A glutamate on a loop of the Pedobacter Rieske (2Fe-2S) protein stood out at this site, where two arginines of the starting nanobody reached for its negative charge. Beside that loop, a target strand offered backbone hydrogen bonds to the nanobody's third binding loop, CDR3.

The target, possibly a single domain of the protein: MQWIKVLDYLPEPESMVQIKVYHKKINITQYQHQFYAFASKCPHAGADLSSAWCEEGYIICPIHRYGYCLKTGKGKIGQGDYLRTYPLKIEDNGVLSK

The starting nanobody: QVQLQESGGGLVQAGGSLRLSCAASGRTSSIFRMGWFRKAPGKEREFVAAINLNRDRIYYADSVKGRFAFSRDNAKNTVYLQMNSLKPEDTAVYYCVARKTNVYNYDERDPNAYWGQGTQVTVSS

Predicted starting complex, target first:
Amino acid sequence: MQWIKVLDYLPEPESMVQIKVYHKKINITQYQHQFYAFASKCPHAGADLSSAWCEEGYIICPIHRYGYCLKTGKGKIGQGDYLRTYPLKIEDNGVLSK
Amino acid sequence: QVQLQESGGGLVQAGGSLRLSCAASGRTSSIFRMGWFRKAPGKEREFVAAINLNRDRIYYADSVKGRFAFSRDNAKNTVYLQMNSLKPEDTAVYYCVARKTNVYNYDERDPNAYWGQGTQVTVSS
């Protein structure tokens, strides 16, 4: 997979931006000056994460408040699930992913 | 369509206070996020504060935490930025921004941002 530019700007602090790229949708957010990309659907019940937010280093699903580590995608203790994350890099006012 | 009317800028001495207002009109029911940016001469535009309207949660740039307070008047579709303990480095044109959605196609430039005209804040030493 090649790096492709998915945003022409840097997401604002704690904004949640969902982008359709080829056959998938990815979410991108900035949290504590770092950027993260992850799958558009919650692994618990398939909720759309475009309405998700970041809290204490976790991505929080809007439906049942399930949480997933921003860095690893690992669910909180007791969940036993993972949210898929994607590679990102930042170039000149833009965000790339693959 | 959304229009933003900013007010409240001006000249103030260091240590003073100003309150900025931004009134939104037009198709405001679809606004997802409102915020403030500032632009000083010779510097890049800088995030100041914002609220995600679906969660009513406020975020601040580190440089303004504890000095600035963001608030919202739901009935008037208006947000405020109370700026206390102002410093000369806070001098800038302050812009209100509103965003209607956070879901884009990858080929769209930052498409759903509406910007005010800006209001000058000048903090003298």

Every structure and binding outcome here is a prediction, with no experimental measurement behind it. Residues are numbered sequentially along each chain, not by an antibody scheme, and all substitutions were in the binder.

The predicted binding call for R33L/R57S/Y106H was a large loss against the starting design. In CDR1, Arg33 had formed a salt bridge with that target glutamate, Glu12, and a hydrogen bond to the Pro13 backbone, neither of which a leucine side chain can make. Binder Arg57 had only grazed the target, while Tyr106 had paired backbones with target Lys20. The mutant could not be placed reliably, so blaming Leu33 is only an inference.

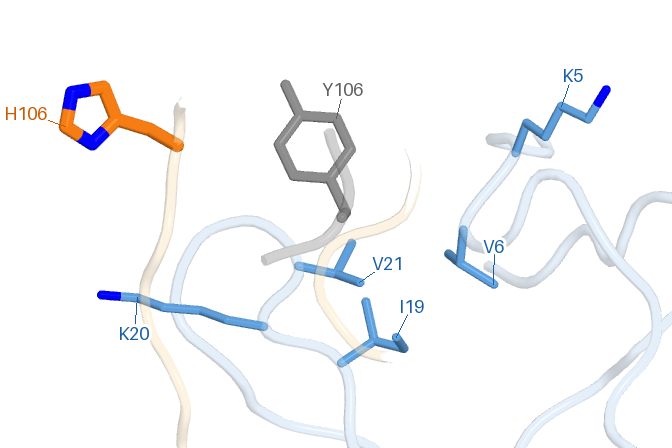
Y106H, overlaid on the earlier pose, with the old side chain gray, the new one orange, and target residues including Val6, Ile19 and Lys20 blue. Here and below, any dashes link polar atoms that lie close in one sampled model; the text goes by what most predictions agree on, which may be fewer bonds.

Mutant R33K/R55V/R57S behaved as a severely compromised binder in the prediction, again with no dependable pose. Lysine kept the charge at position 33 but lacked arginine's broad, flat hydrogen-bonding group. In CDR2, valine shortened the side chain that had rested against target Trp53. The effects of the three substitutions could not be separated.

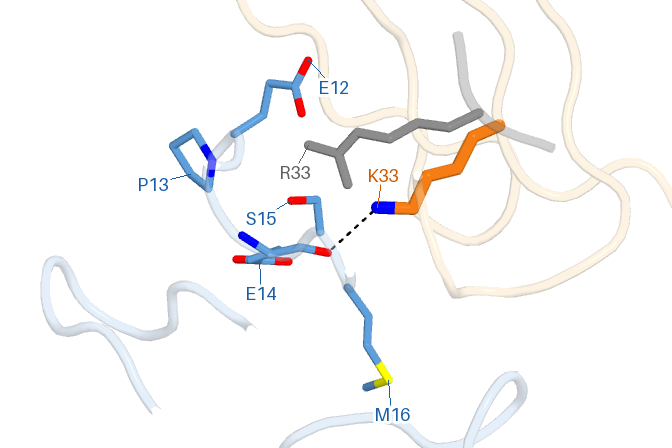
R33K beside the target loop from Glu12 to Met16.

R55K/N102I/D110Q was predicted to render the binder far less potent. Binder Asn102 had hydrogen-bonded to the backbones of target Met16 and Ser50, which isoleucine's hydrocarbon side chain cannot do. Arg55 and Asp110 had touched target Trp53 and Tyr9, respectively. No trustworthy complex emerged to show which change mattered.

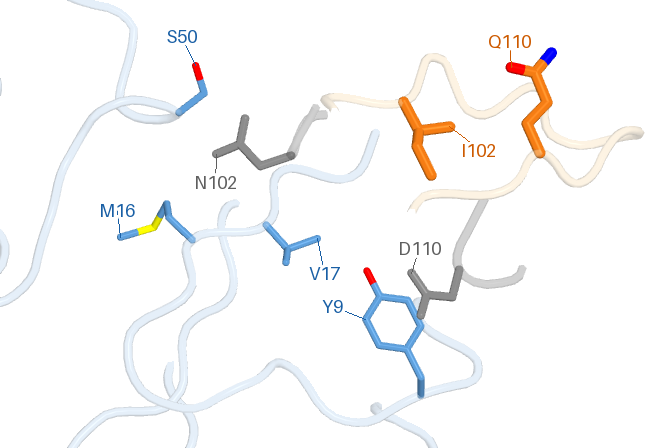
N102I and D110Q, overlaid on the earlier pose, with target Tyr9, Met16, Val17 and Ser50.

Adding R33L/Y106F/D110M was expected to make binding much weaker, and the binder's position was again uncertain. Phenylalanine kept the ring at 106, and methionine removed a charge beside target Tyr9. Leucine once more took away a partner for target Glu12, a plausible cause that this mutant did not isolate.

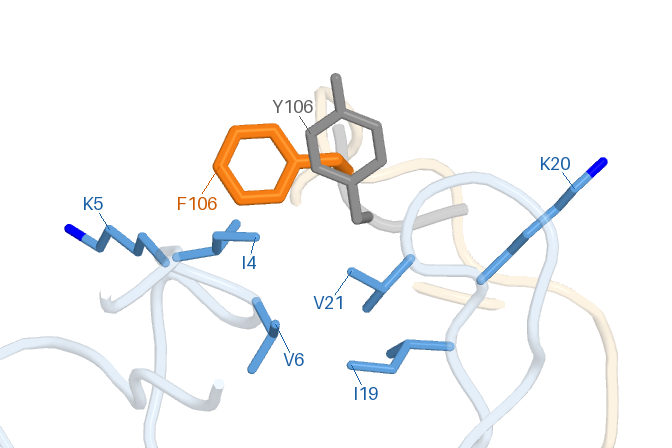
Y106F near target Ile4 to Val6 and Ile19 to Val21.

The computed call for F32W was essentially no change. Binder Phe32 had made no lasting contact, whereas the larger tryptophan reached target Ser15. That extra touch apparently added little, and the starting design remained the current lead.

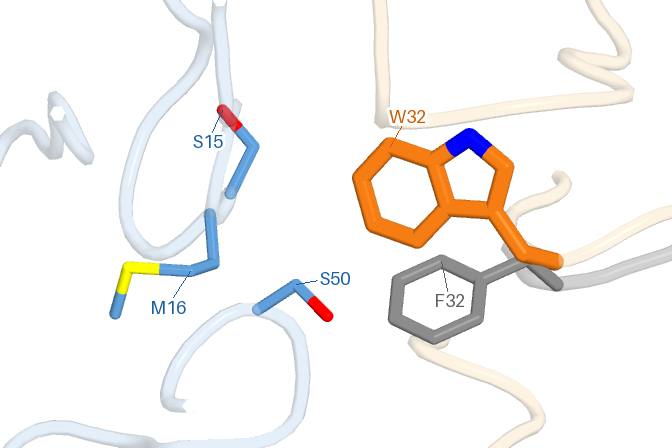
F32W with target Ser15, Met16 and Ser50.

Mutant Y104V behaved as an improved binder in the model and became the current lead. In CDR3, Tyr104 had lain against target Val17 and Ile19, pairing backbones with Gln18 and Lys20. The binder now shifted, setting Val104 against target Glu12 and Ser15 with a backbone bond to Met16.

Binder Arg57 gained a salt bridge to target Glu14, while Phe32 and Tyr59 met target Ser51 and Pro13, respectively. The bridge from binder Arg99 to Glu12 was lost, and Asn102 rearranged its hydrogen bonds. The smaller, strand-friendly valine may have allowed a better overall fit.

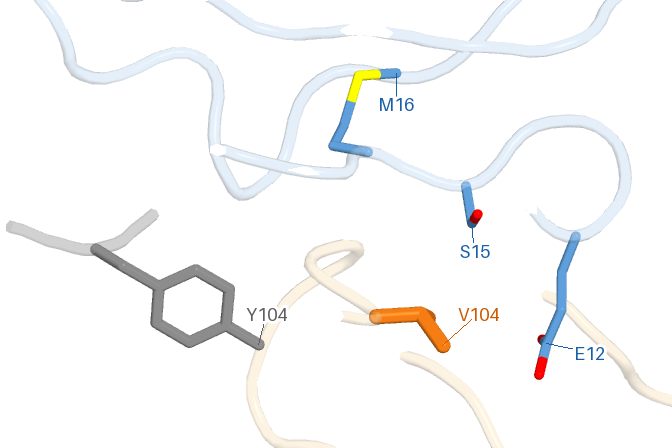
Y104V with target Glu12, Ser15 and Met16, the old binder overlaid on the new pose.

R33Y/Y59V/Y106W was predicted to leave the binder far less potent than the current lead. Tyr33 touched target Glu12 and Ser15 but lost arginine's salt bridge and its bonds to the loop backbone. Val59 gave up a hydrogen bond to target Glu14. In the shifted pose, Trp106 spread across target residues including Ile4, Val6 and Tyr22, yet that broad contact apparently did not compensate.

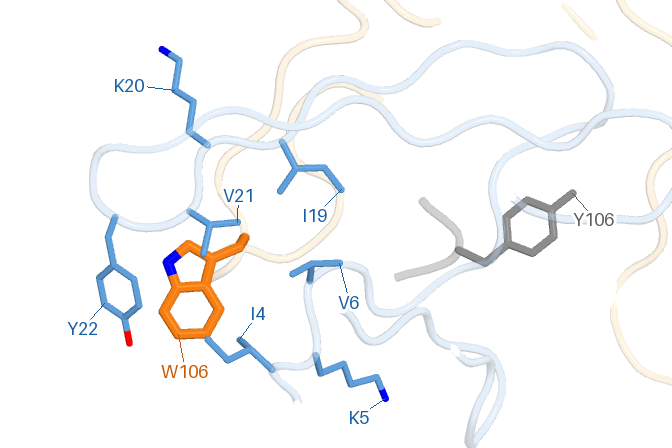
Y106W with target Ile4 to Val6 and Ile19 to Tyr22, the old binder overlaid on the new pose.

Adding N54A/N105E/Y106A was expected to weaken binding sharply. In the current lead, Tyr106 had nestled against target Tyr9 and Glu12, hydrogen-bonding with both, and Asn105 had bonded to the target's Gln18 backbone. Their replacements merely brushed the surface, and Ala54 lost a faint contact with target Trp53. Binder Val104 also left Glu12 and Ser15, suggesting that CDR3 had loosened.

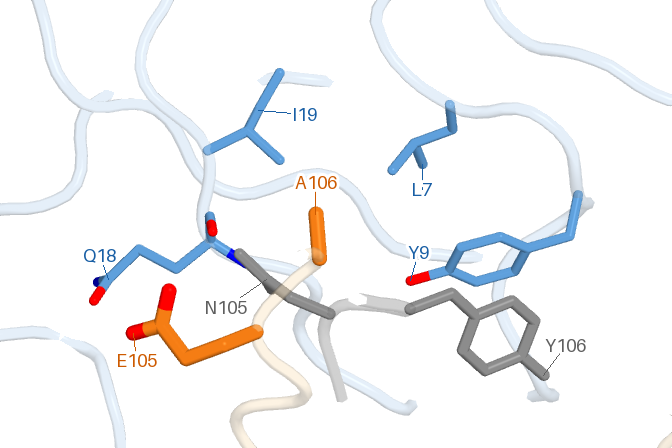
Y106A and N105E with target Leu7, Tyr9, Gln18 and Ile19, the old binder overlaid on the new pose.

The modelled call for F32Y/N102Y/Y106W was a large loss. Binder Asn102 had tied into the target backbone at Glu14, Met16, Ser50 and Ala52, but tyrosine only skimmed Gln18. The binder moved, with Tyr32 bonding to the target's Met16 backbone and Trp106 leaning on Ile19. Losing the compact asparagine's network was one likely contributor.

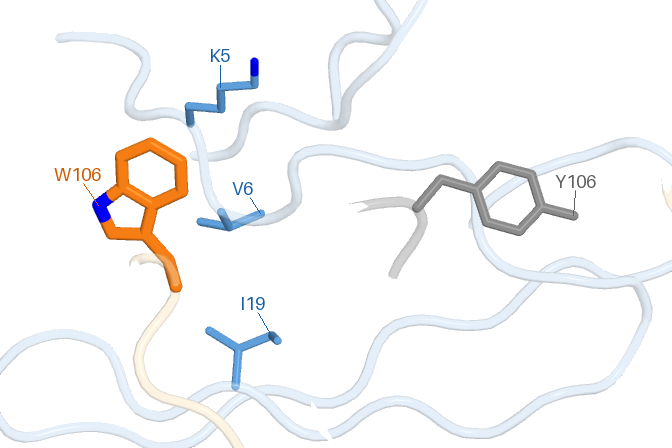
Y106W with target Lys5, Val6 and Ile19, the old binder overlaid on the new pose.

Mutant R57E came out of the prediction as a compromised binder. This CDR2 substitution replaced the salt bridge to target Glu14 with two negative charges close together, and binder Thr101 and Asn102 lost contacts with target Ser50. Since it came alone, the charge reversal was the natural explanation.

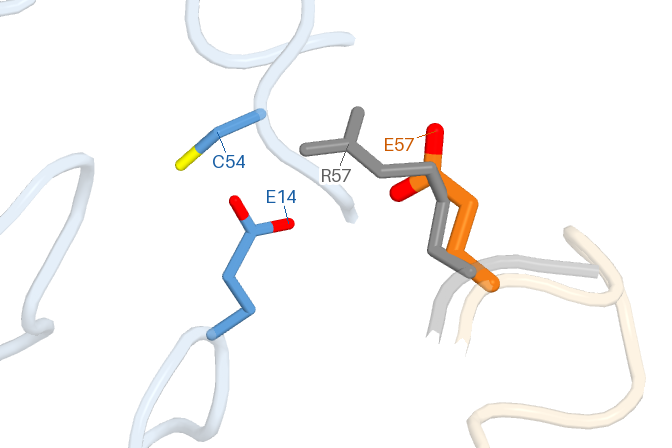
R57E with target Glu14 and Cys54.

F32Y/K100R was computed to make the binder much less potent. Phe32 had rested on target Ser51, whereas Tyr32 scarcely reached Met16, and position 100 had no stable contact before or after. The pose changed, breaking the bridge from binder Arg57 to target Glu14 while restoring that from Arg99 to Glu12. The local contacts did not explain so large a drop.

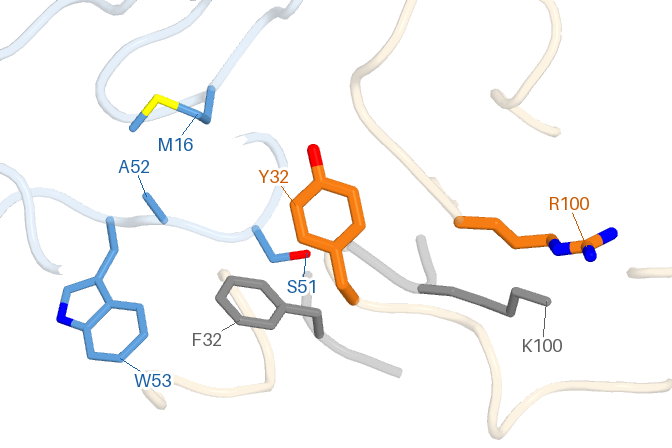
F32Y and K100R with target Met16, Ser51, Ala52 and Trp53.

Adding N54D/R55Y was predicted to make binding far weaker, and no reliable pose was found. Binder Arg55 had lain against target Trp53 and formed a salt bridge with target Glu55, while Asn54 had lightly touched Trp53. Removing a positive charge and adding a negative one probably suited this acidic neighborhood poorly.

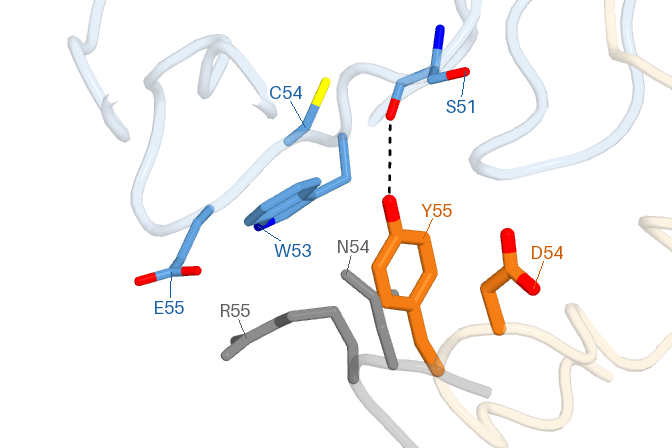
R55Y and N54D with target Ser51, Trp53, Cys54 and Glu55.

The predicted call for D107F was a large loss. Neither aspartate nor phenylalanine at this CDR3 position held a contact with the target, so direct interactions offered no explanation. The binder did shift, regaining the Arg99 bridge to target Glu12 but losing packing through its Phe32, Phe47 and Tyr59.

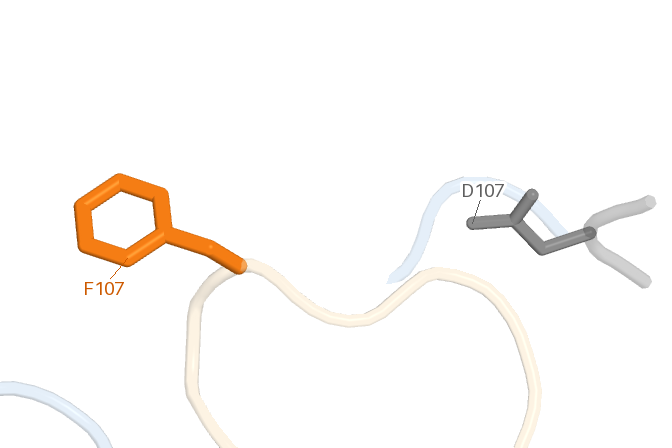
D107F, the old binder overlaid on the new pose, with no target residue near enough to draw.

Mutant Y59V/D107F/E108R behaved as an improved binder in the model and became the current lead, retaining Y104V. Val59 stayed against target Pro13 and Glu14 without tyrosine's hydrogen bond, while Phe107 and Arg108, like their predecessors, made no persistent contact. In the new pose, binder Arg33 pressed against target Glu12, Arg99 bridged to it again, and framework Asp62 bonded to target His33.

D107F had hurt alone, and Y59V had been part of a losing mutant, so the gain seemed to depend on context. E108R was never tried alone and could not take sole credit.

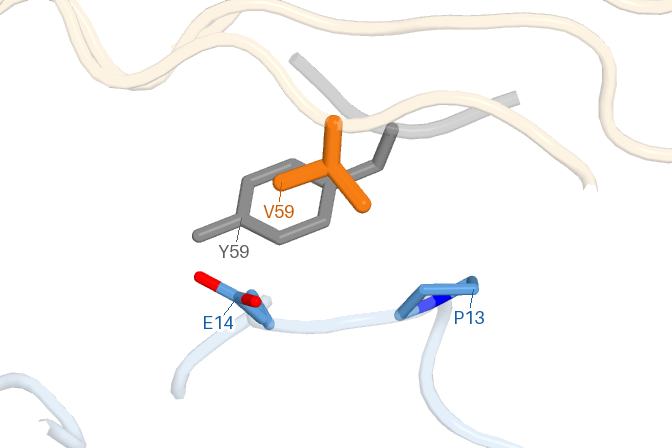
Y59V with target Pro13 and Glu14.

F32L/Y106T was predicted to render the binder more potent, and both substitutions joined the current lead. Position 32 stayed out of regular contact. Tyr106 had covered target Val6 and Ile19, whereas threonine only grazed Ile19. Meanwhile binder Phe107 settled onto target Val6 and Leu7, and Val104 reached Val17, although Asn102 lost a bond to Met16. Shrinking residue 106 may have made room for the neighboring ring, though neither substitution was tested alone.

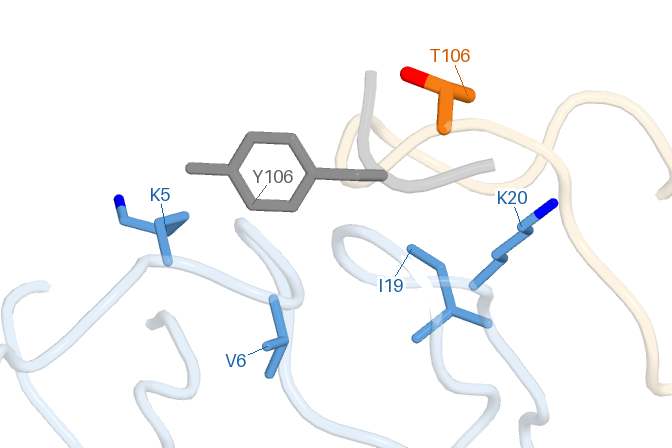
Y106T with target Lys5, Val6, Ile19 and Lys20.

Adding A50S/R99W was expected to make binding much weaker. Tryptophan abolished Arg99's salt bridge with target Glu12 and found no replacement contact, while binder Ser50 lost alanine's slight touch on the same glutamate. Binder Arg33 also lost its bonds to the target's Pro13 and Glu14 backbones, suggesting that the disturbance spread along the loop.

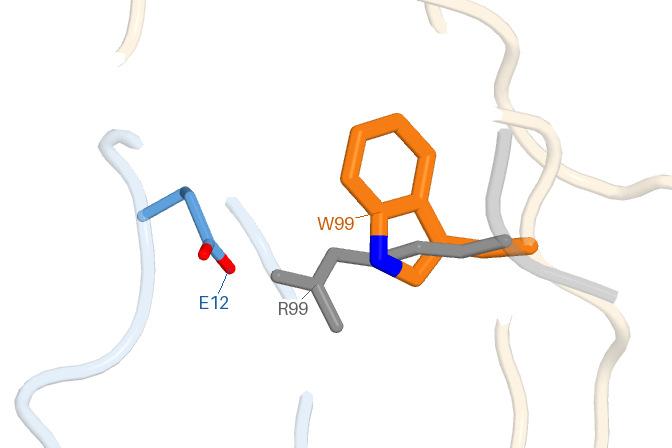
R99W with target Glu12.

The computed call for R33Y was a large loss, this time with position 33 changed alone. Tyrosine lay against target Glu14 and Ser15 but reproduced neither the Glu12 salt bridge nor the bonds to the Pro13 and Glu14 backbones. Binder Asn52 also lost its bond to Glu14. Together with the earlier leucine and lysine mutants, this suggested that both arginine's charge and its hydrogen-bonding geometry mattered.

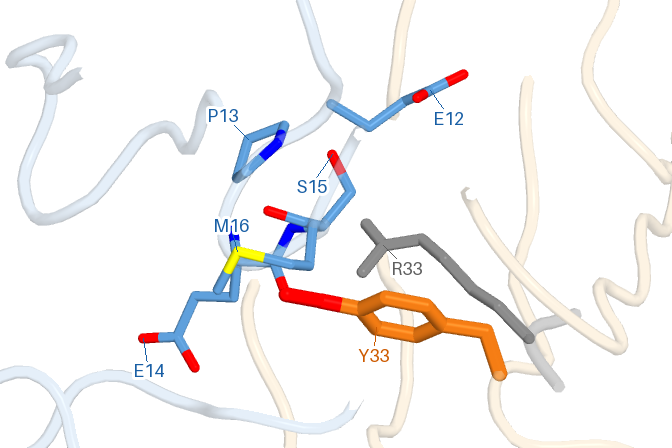
R33Y beside the target loop from Glu12 to Met16.

Mutant N52L behaved as a severely compromised binder in the prediction. In CDR2, Asn52 had hydrogen-bonded to the backbone of target Glu14, which the similarly sized but nonpolar leucine hardly touched. Binder Asn102, Val104 and Phe107 lost contacts too, so that small amide may have helped position the whole interface.

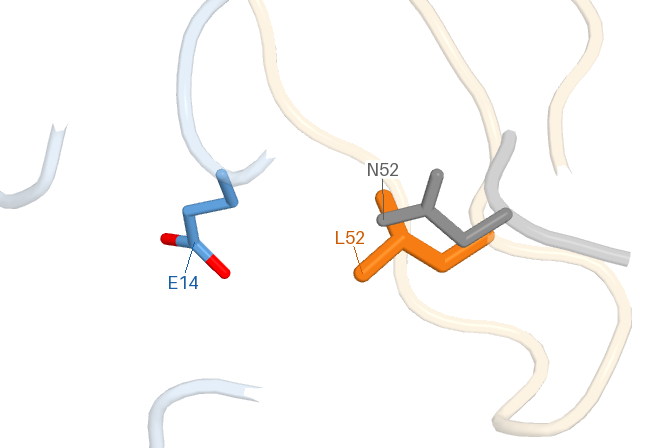
N52L with target Glu14.

The best design overall carried F32L/Y59V/Y104V/Y106T/D107F/E108R. It had a confidently modelled interface and was predicted to bind far better than the start.

Its sequence: QVQLQESGGGLVQAGGSLRLSCAASGRTSSILRMGWFRKAPGKEREFVAAINLNRDRIVYADSVKGRFAFSRDNAKNTVYLQMNSLKPEDTAVYYCVARKTNVVNTFRRDPNAYWGQGTQVTVSS

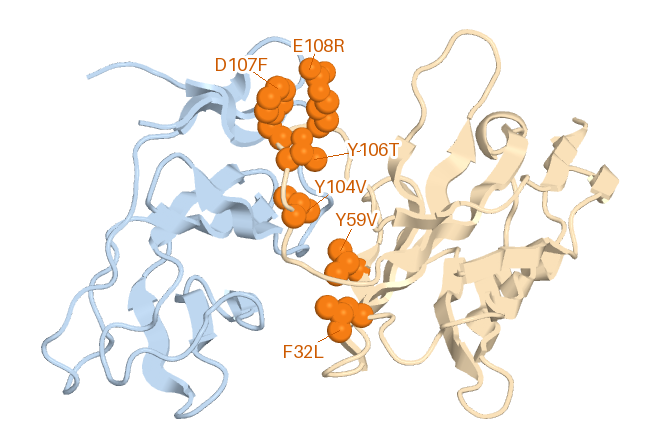
The final complex, with the target pale blue, the binder pale orange, and side chains that differ from the start as orange spheres.

The predictions favored a binder that met the target's acidic loop with positive charge and well-placed hydrogen bonds. That meant arginines at 33 and 99 for target Glu12, arginine at 57 for Glu14, and asparagine at 52 for the Glu14 backbone. Framework Phe37 and Phe47 cushioned the loop, and Arg55 lay against target Trp53.

In CDR3, the favored arrangement was a small polar Asn102 bonding to the target backbone, a compact Val104 against target Val17 and Ile19, and a small Thr106 beside an aromatic Phe107 that covered target Lys5 to Asp8. That phenylalanine was favored only alongside other substitutions. The predictions argued against a negative charge facing Glu14, aromatic replacements for the arginines around Glu12, and hydrophobic side chains where asparagines had bonded to the target backbone.